# Side-chain swaps in an antibody Fv against a Simkania sulfur carrier

The target was the molybdopterin synthase sulfur carrier subunit from Simkania, possibly a single domain of it.

Target sequence: MIKQIHIIYYALLRQERGVPEETVEFEKNTVRELFNMLKALHSFRLSESQIKVAVNSKVATWDTLLSEGDSVIFIPPVAGG

Starting Fv: VH: QVQLQQSGPELVRPGASVKMSCKASGYTFTTYNIHWVKQRPGQALEWIGMIIFYSDKTTLNQKFRGKATLNVDKSSNTAYMQLSSLTSEDSAVYYCARLEIRRSYWGQGTTLTVSS VL: DIQMTQSPASLSASVGETVTITCRASENIGNLLTWYQQKQGKSPQLLVYNANKLAEGVPSRFSGSGSGTQFSLKINSLQPEDFGGYFCQHRHNGLRTFGGGTKLEVK

Folding the sequences together gives this model.
Amino acid sequence: MIKQIHIIYYALLRQERGVPEETVEFEKNTVRELFNMLKALHSFRLSESQIKVAVNSKVATWDTLLSEGDSVIFIPPVAGG
Amino acid sequence: QVQLQQSGPELVRPGASVKMSCKASGYTFTTYNIHWVKQRPGQALEWIGMIIFYSDKTTLNQKFRGKATLNVDKSSNTAYMQLSSLTSEDSAVYYCARLEIRRSYWGQGTTLTVSS
Amino acid sequence: DIQMTQSPASLSASVGETVTITCRASENIGNLLTWYQQKQGKSPQLLVYNANKLAEGVPSRFSGSGSGTQFSLKINSLQPEDFGGYFCQHRHNGLRTFGGGTKLEVK
């Protein structure tokens, strides 16, 4: 099922993507699948093991199923800086 | 800034085909989907379909199956729509658009006139 | 297929009046309802998303309401720039469906 997903980027992911947020039409189901698509498209360097995720302002897992209109936040580690 | 620049007006005969373009700039084209919308003079907006950039899958309104064909050229950041077997019912303004949850971006429209 | 029935088809009003436009879905669509404004000769512009949330830059005199199958767009204290076309739209499984539109004309 094709769904619109709102994506919010922080820290290094925001820098690598070049925008703070965006919306995509997404056919697959999980947060992991969404991130893997975005990583391939934008050459993100971080792996899922380094990132926390939230869906609709709640802590989520990489196996969380996405629904139409969901907001996904990718929270990478704070750089030592 | 985000811009969708559409090709110029078209005047064609019934039975012909036409191909119009929508060039995207101001963002990475490959991340977003392009939608197409028809509007006859003084009429409602009618959604034709969209193309999903990362899968190249097309989703069409059933009314436009066999009428409209959607394509993208990722290297030029350009979406295309071809309309076939044109009739006077196809005379309209055609918009390309990026239709997001919280924002929309629309081209200026391409006017198609099918002369009888 | 989900049908969107918008009413009225046309509406005459004066500057300063309050108007309401409605949109009915043939099935429950939750809050997946968008309102667009289209001024004559121009491309549509997004007004309201998710039934009741104003898009960036939209004046507070606009408000959306409803859920499920019944939705409304209310314009308080009409301004001269508010006359034009208004369309509701829903989305489902990548599909978009527009309502028939409402033409808001100056009386």
């Amino acid at each position: 099922m094709i769904k619109q997903i709102h994506i919010i980027y922080y820290a290094l992911l925001r820098q690598e993507r070049g925008v703070p947020e965006e919306t995509v039409e997404f056919e697959k189901n999980t947060v992991r699948e969404l991130f893997n698509m975005l990583k391939a498209l934008h050459s993100f360097r971080l792996s899922e093991s380094q990132i926390k995720v939230a869906v609709n302002s709640k802590v989520a897992t990489w196996d969380t199923l996405l629904s139409e209109g969901d907001s996904v936040i990718f929270i990478p580690p704070v750089a030592g800086g | 800034q985000v811009q969708l620049q559409q090709s110029g007006p078209e005047l064609v005969r019934p039975g012909a085909s036409v191909k119009m373009s929508c060039k995207a700039s101001g963002y990475t084209f490959t991340t977003y989907n392009i939608h197409w919308v028809k509007q006859r003079p003084g009429q409602a907006l009618e959604w034709i379909g969209m193309i999903i950039f990362y899968s190249d899958k097309t989703t069409l309104n059933q009314k436009f199956r066999g009428k409209a064909t959607l394509n993208v050229d990722k290297s030029s950041n350009t979406a295309y729509m071809q309309l076939s077997s044109l009739t006077s019912e196809d005379s309209a303004v055609y918009y390309c658009a990026r239709l997001e949850i919280r924002r929309s971006y629309w081209g200026q429209g391409t006017t198609l006139t099918v002369s009888s | 297929d989900i049908q969107m029935t918008q009413s009225p088809a046309s509406l005459s009003a004066s500057v300063g009046e309050t108007v309401t436009i409605t949109c009915r879905a043939s099935e429950n669509i939750g809050n997946l309802l968008t309102w667009y404004q289209q001024k004559q000769g121009k491309s549509p512009q997004l007004l309201v998303y998710n039934a009741n949330k104003l898009a960036e830059g939209v004046p507070s005199r606009f408000s959306g309401s409803g859920s499920g199958t019944q939705f409304s767009l209310k314009i308080n204290s009409l301004q001269p720039e508010d006359f034009g076309g208004y369309f509701c739209q829903h989305r489902h499984n990548g599909l978009r469906t527009f309502g028939g539109g409402t033409k808001l004309e100056v009386k």

The site spanned the target's N-terminal residues Met1 to His6, an acidic stretch from Glu21 to Glu27, the helix residues Arg17, Met37, Leu41 and His42, and a loop bearing Glu68 and Gly69. Binder residues carry H: or L: for the heavy or light chain, target residues have no prefix, and numbering is sequential along each chain.

All structures and binding effects came from computation rather than experiment. Each candidate was built on and compared with the parent sequence, the best design at that point.

## Candidate 1: H:Phe53Tyr

H:Phe53 in CDR-H2, which rested against Leu41, became tyrosine. Predicted binding was about the same. The tyrosine found no steady partner, suggesting that this ring's contact was dispensable.

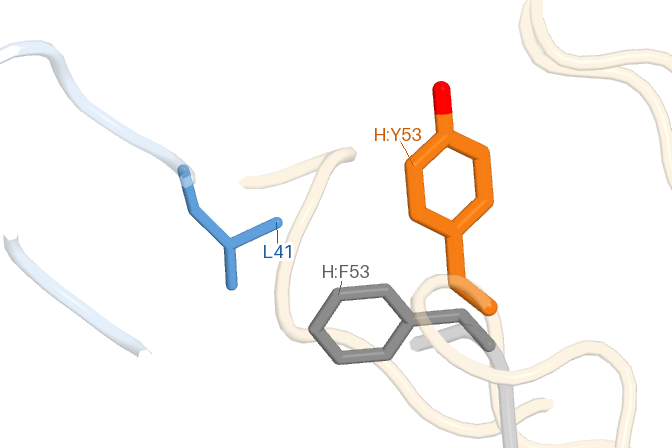
H:Phe53Tyr beside Leu41, with the old side chain gray, the new one orange and target residues blue. The close-ups each come from a single predicted structure, whose polar contacts are dashed; some don't hold up in repeat predictions, and the text doesn't count them.

## Candidate 2: L:Asn93Arg

Arginine replaced L:Asn93 in CDR-L3, which touched Met1 and hydrogen-bonded to the Ile2 backbone. The swap was predicted to impair binding. The complex could not be modelled reliably, so loss of that bond was only a possible cause.

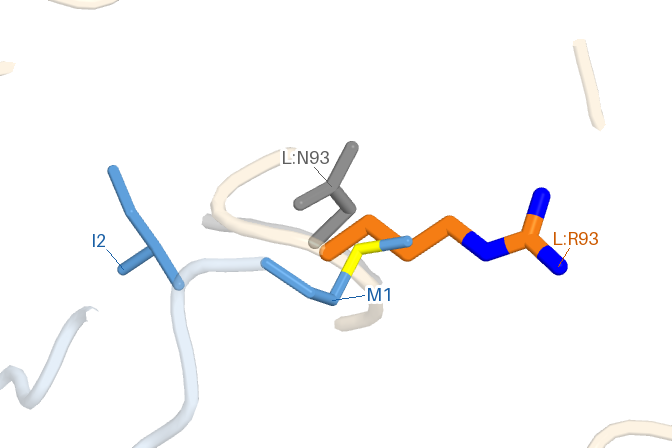
L:Asn93Arg with Met1 and Ile2.

## Candidate 3: H:Glu100Asn

H:Glu100 in CDR-H3 lay against Thr23 and was swapped for asparagine. The candidate roughly matched the parent sequence in silico. Asparagine hydrogen-bonded to the Thr23 backbone, and a negative charge appeared unnecessary here.

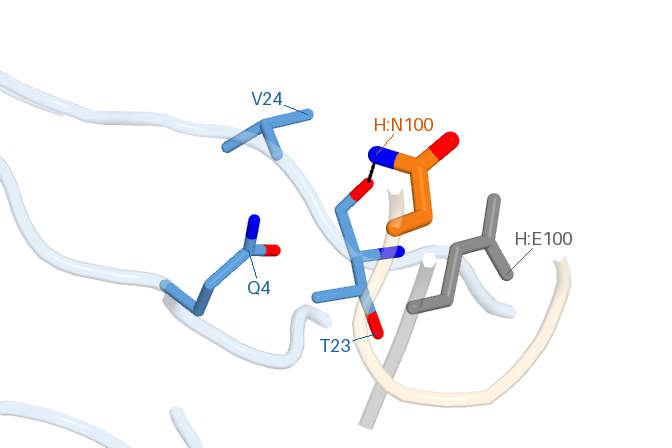
H:Glu100Asn with Gln4, Thr23 and Val24.

## Candidate 4: L:Gly94Arg

L:Gly94 in CDR-L3, joined to Ile2 by a hydrogen bond between their backbones, became arginine. This was a far poorer predicted binder, with no dependable binding geometry. Glycine's small size or flexibility may have allowed the backbones to meet.

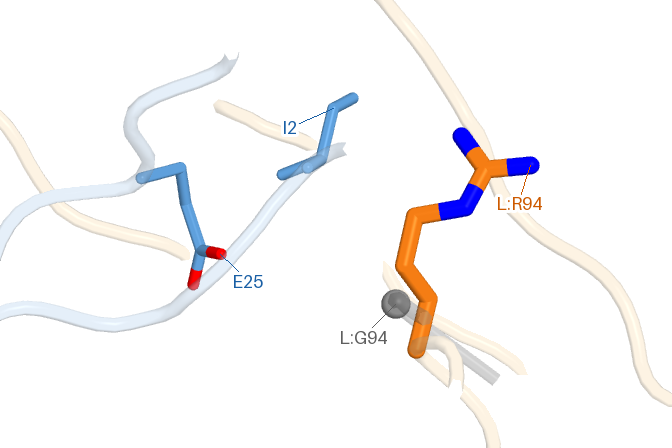
L:Gly94Arg with Ile2 and Glu25.

## Candidate 5: H:Glu100Ala

H:Glu100, the neighbour of Thr23, was trimmed to alanine. Predicted binding hardly moved. Alanine still reached Thr23, and H:Arg98 gained a hydrogen bond to that residue's backbone, so a small side chain seemed sufficient.

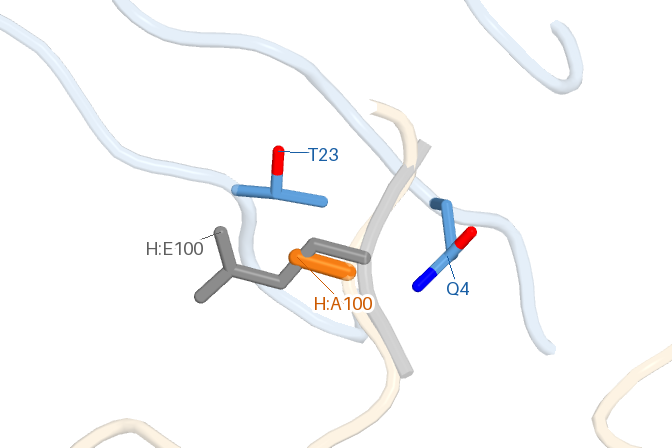
H:Glu100Ala with Gln4 and Thr23.

## Candidate 6: H:Thr31Pro

Proline replaced H:Thr31 in CDR-H1, which hydrogen-bonded to Arg17 and leaned on Arg17 and Glu22. The swap was predicted to be about neutral. Proline settled against Leu41 and His42 while H:Phe53 left Leu41, apparently an even trade.

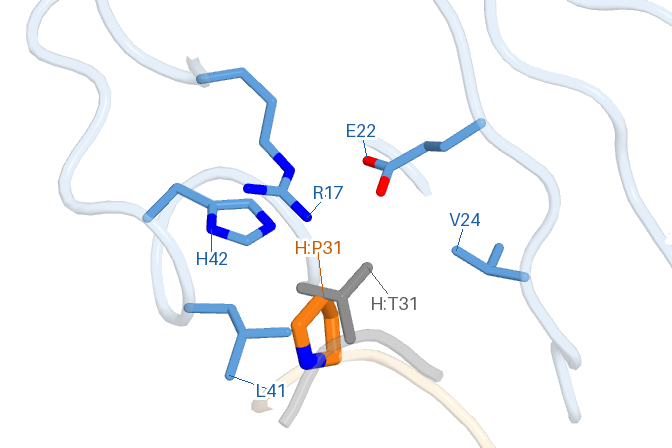
H:Thr31Pro among Arg17, Glu22, Leu41 and His42.

## Candidate 7: H:Tyr54Gly

H:Tyr54 in CDR-H2 contacted Phe26 and Met37 and hydrogen-bonded to the Glu27 backbone. Reducing it to glycine was predicted to diminish binding. Glycine made no lasting contact and H:Phe53 lost Leu41, probably leaving this hydrophobic patch uncovered.

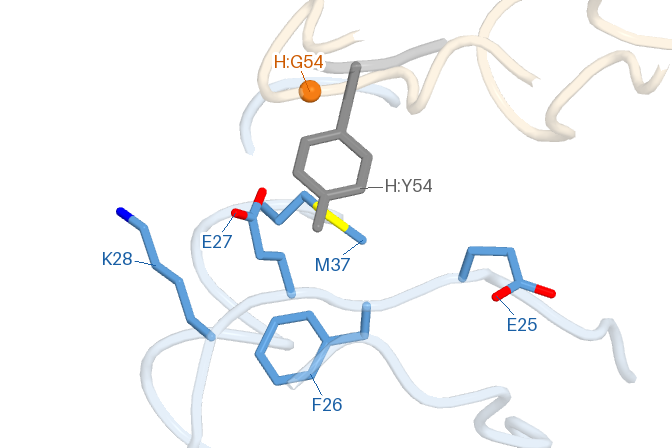
H:Tyr54Gly with Phe26, Glu27 and Met37.

## Candidate 8: H:Arg102Phe

H:Arg102 in CDR-H3, salt-bridged to Glu21, became phenylalanine. The swap was predicted to boost binding greatly and entered the parent sequence.

The ring lay across His6, Glu21 and Glu22. Next door, H:Ile101 gave up its backbone hydrogen bond to Gln4 but gained packing against Ile5 and His6, while H:Glu100 bonded to the Thr23 backbone. An exposed salt bridge competes with water and often contributes little, so a broad ring that helped seat the loop on the strands was plausibly worth more.

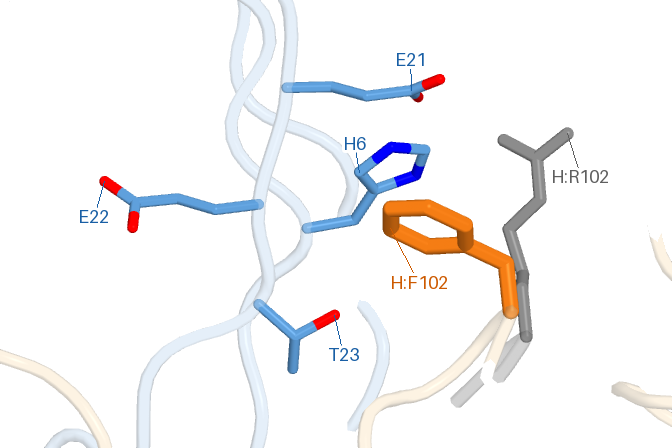
H:Arg102Phe with His6, Glu21, Glu22 and Thr23.

## Candidate 9: H:Arg103His

Histidine replaced H:Arg103 in CDR-H3, which hydrogen-bonded to the Glu21 backbone. The candidate badly underperformed the new parent sequence in silico. Histidine held no steady contact, H:Glu100 lost its Thr23 backbone bond, and H:Ile101 left Ile5. Arginine's reach had probably anchored the loop.

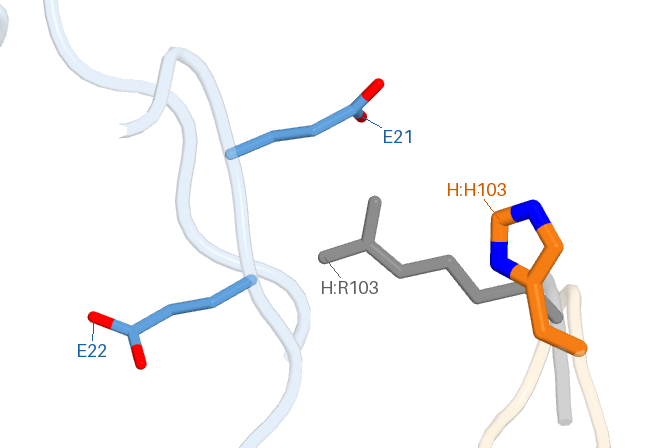
H:Arg103His with Glu21 and Glu22.

## Candidate 10: H:Arg98Phe

H:Arg98, at the base of CDR-H3, had no consistent target partner and became phenylalanine. Predicted binding stayed level. The ring only grazed Thr23, and the positive charge seemed dispensable.

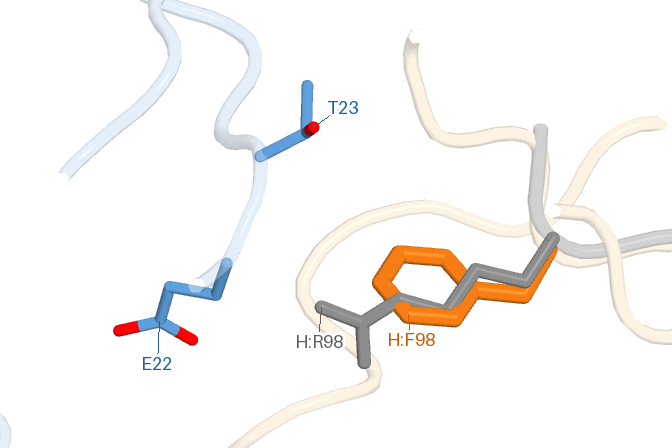
H:Arg98Phe with Glu22 and Thr23.

## Candidate 11: L:Asn93Arg

L:Asn93, still against Met1 and bonded to the Ile2 backbone, was changed to arginine in the parent sequence carrying H:Phe102. The result was a much poorer predicted binder. Arginine kept the Met1 contact but not the hydrogen bond. Both tests of this swap were consistent with a short amide suiting the exposed backbone.

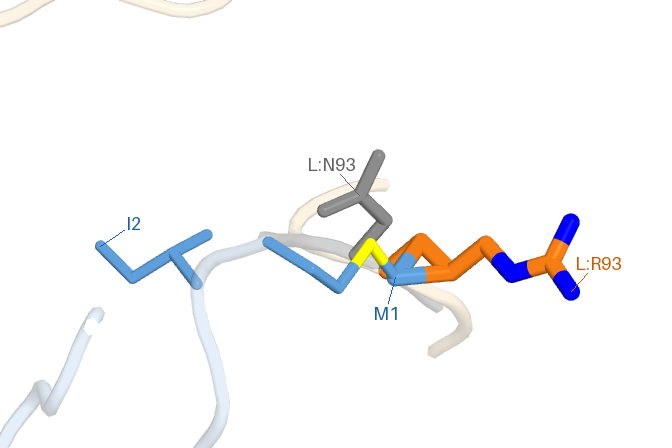
L:Asn93Arg beside Met1 and Ile2.

## Candidate 12: H:Arg98Asp

Aspartate replaced H:Arg98, which lacked a steady target contact. The swap was predicted to impair binding severely. Aspartate found no partner either, and the H:Glu100 bond to the Thr23 backbone disappeared. Since phenylalanine had been tolerated, the added negative charge was the likelier problem, perhaps repelling the acidic strand or unsettling the loop.

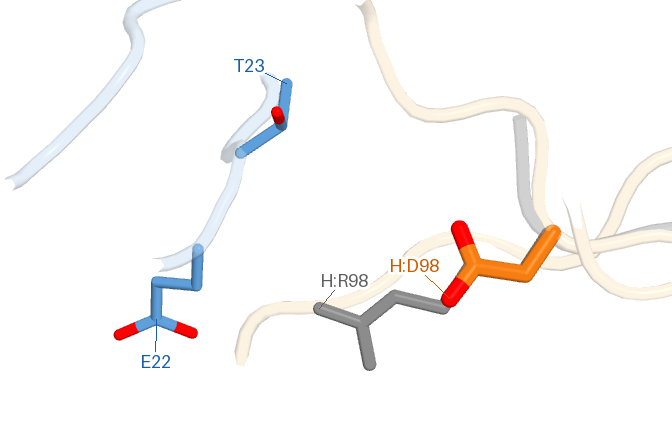
H:Arg98Asp with Glu22 and Thr23.

## Candidate 13: H:Asn33Thr

H:Asn33 in CDR-H1, which sat against Glu25, became threonine. This was a better predicted binder and became the parent sequence. Threonine kept the contact, while H:Met50 lost Glu25 and H:Ile52 lost Glu27. These contacts did not explain the gain.

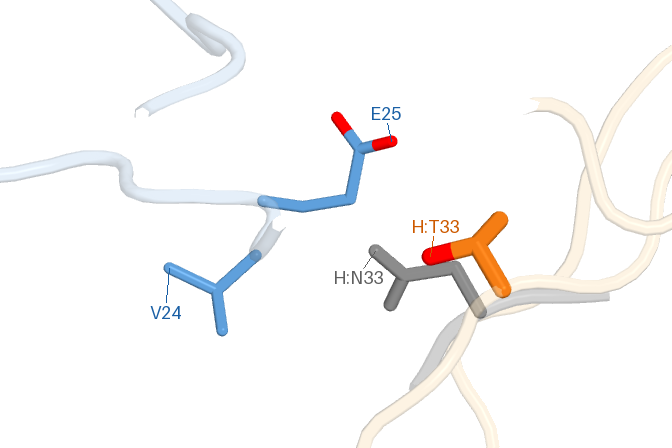
H:Asn33Thr with Val24 and Glu25.

## Candidate 14: H:Tyr54Lys

Lysine replaced H:Tyr54, which now touched Met37 and Leu41 and hydrogen-bonded to the Glu25 backbone. The candidate underperformed in silico. Lysine did not engage the target, and the surrounding CDR-H2 contacts shifted. Like glycine, a flexible charged chain apparently could not stand in for a ring on this hydrophobic surface.

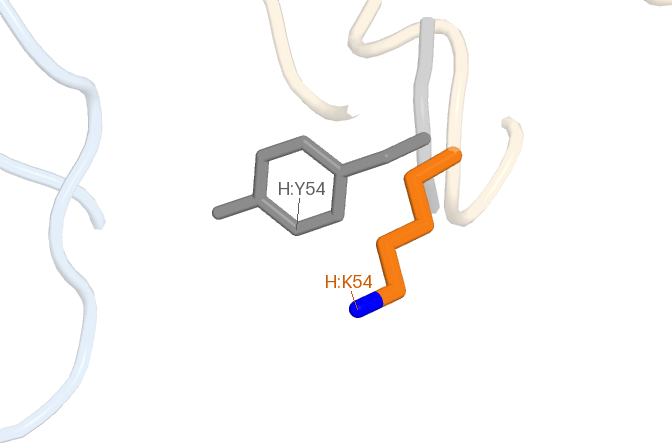
H:Tyr54Lys, with the old binder overlaid on the new pose and no target residue near enough to draw.

## Candidate 15: L:Leu32Val

L:Leu32 in CDR-L1, in contact with Glu68, was shortened to valine. The swap was predicted to improve binding and was carried forward. Valine still met Glu68, L:His92 regained contact with Met1, and H:Tyr54 lost its Glu25 backbone bond. The smaller side chain may have let the light chain fit more closely.

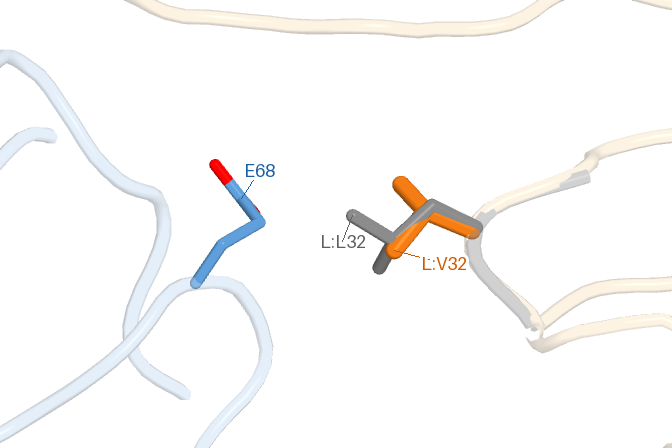
L:Leu32Val beside Glu68.

## Candidate 16: H:Tyr32Trp

H:Tyr32 in CDR-H1, hydrogen-bonded to Arg17 and Glu22, became tryptophan. No clear change in binding was predicted. Both bonds vanished, but H:Tyr27 reached Val19, H:Thr30 bonded to His42 and H:Tyr54 recovered its Glu25 bond, possibly compensating.

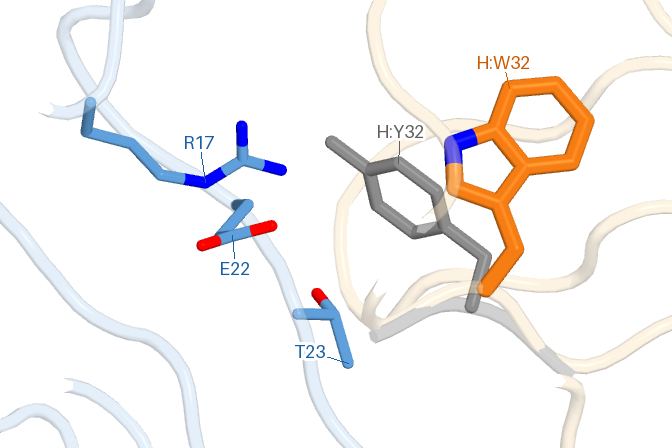
H:Tyr32Trp with Arg17, Glu22 and Thr23.

## Candidate 17: H:Glu100Tyr

Tyrosine replaced H:Glu100, which by now lay against Thr23 and hydrogen-bonded to both its side chain and its backbone. This was predicted to diminish binding sharply. The ring touched Glu22 and Thr23 but made neither bond, and H:Tyr32 lost its bond to Glu22. Asparagine and alanine had been tolerated, though in an earlier parent sequence, so bulk seemed a likelier cause than lost charge.

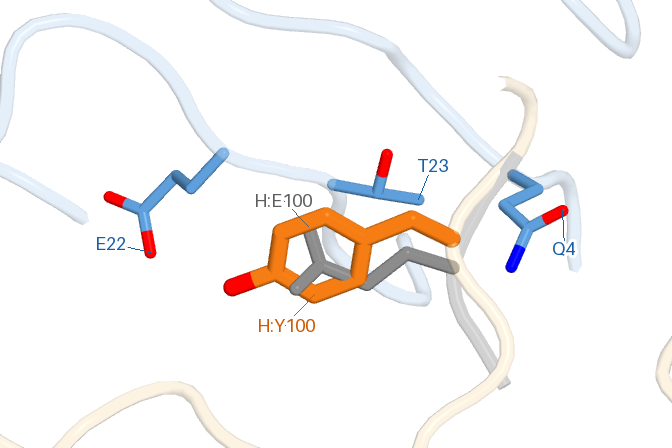
H:Glu100Tyr with Gln4, Glu22 and Thr23.

## Candidate 18: H:Thr31Ala

H:Thr31, bonded to Arg17 and resting on His42, became alanine. The candidate performed much like the parent sequence in silico. Alanine merely brushed both residues, suggesting, as proline had, that the threonine hydroxyl contributed little.

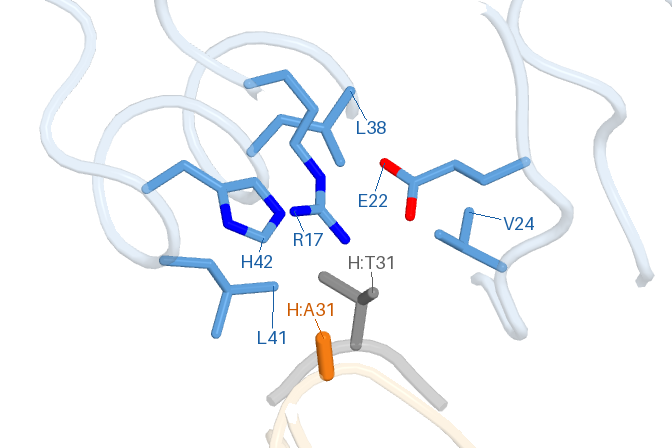
H:Thr31Ala among Arg17, Glu22, Leu41 and His42.

## The final design

Candidate 15 was the best overall, carrying H:Asn33Thr/H:Arg102Phe/L:Leu32Val. It was a far better predicted binder than the starting Fv, and its interface was modelled with confidence.

Final Fv: VH: QVQLQQSGPELVRPGASVKMSCKASGYTFTTYTIHWVKQRPGQALEWIGMIIFYSDKTTLNQKFRGKATLNVDKSSNTAYMQLSSLTSEDSAVYYCARLEIFRSYWGQGTTLTVSS VL: DIQMTQSPASLSASVGETVTITCRASENIGNVLTWYQQKQGKSPQLLVYNANKLAEGVPSRFSGSGSGTQFSLKINSLQPEDFGGYFCQHRHNGLRTFGGGTKLEVK

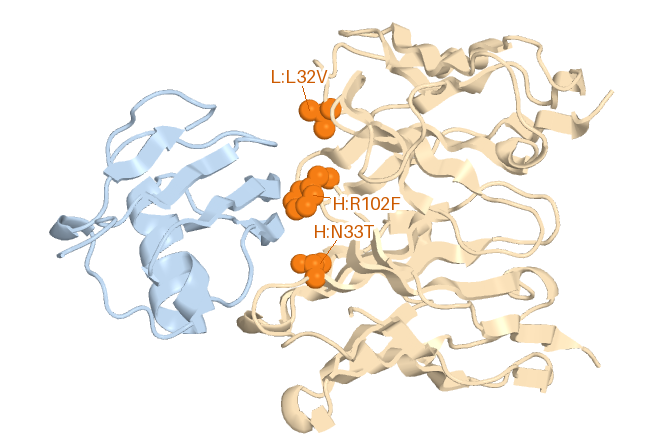
The final complex, with the target pale blue, the binder pale orange and the side chains that differ from the start as orange spheres.

## What the predictions favored

The predictions favored a CDR-H3 packed closely against the target's strands: an aromatic ring at H:102 over His6, Glu21 and Glu22, the hydrophobic H:Ile101 beside it, and the long H:Arg103 reaching the Glu21 backbone. On the flanks, they favored the short amide of L:Asn93 and the compact L:Gly94 at the Ile2 backbone, and the ring of H:Tyr54 near Met37 and Leu41. Small branched residues were preferred at H:33 against Glu25 and at L:32 against Glu68. Salt bridges from H:Lys57, L:Arg91 and L:Arg96 to Glu27, Glu68 and Glu25, respectively, appeared in both the starting and final models but were never tested.

H:31, H:32 and H:53 tolerated the swaps tried. The predictions disfavored a bulky ring at H:100, an acid at H:98, histidine at H:103, arginine at L:93 or L:94, and removal of the ring at H:54. Although the site was acidic, every newly introduced arginine or lysine impaired predicted binding, pointing to close packing and backbone hydrogen bonds as better guides than added positive charge.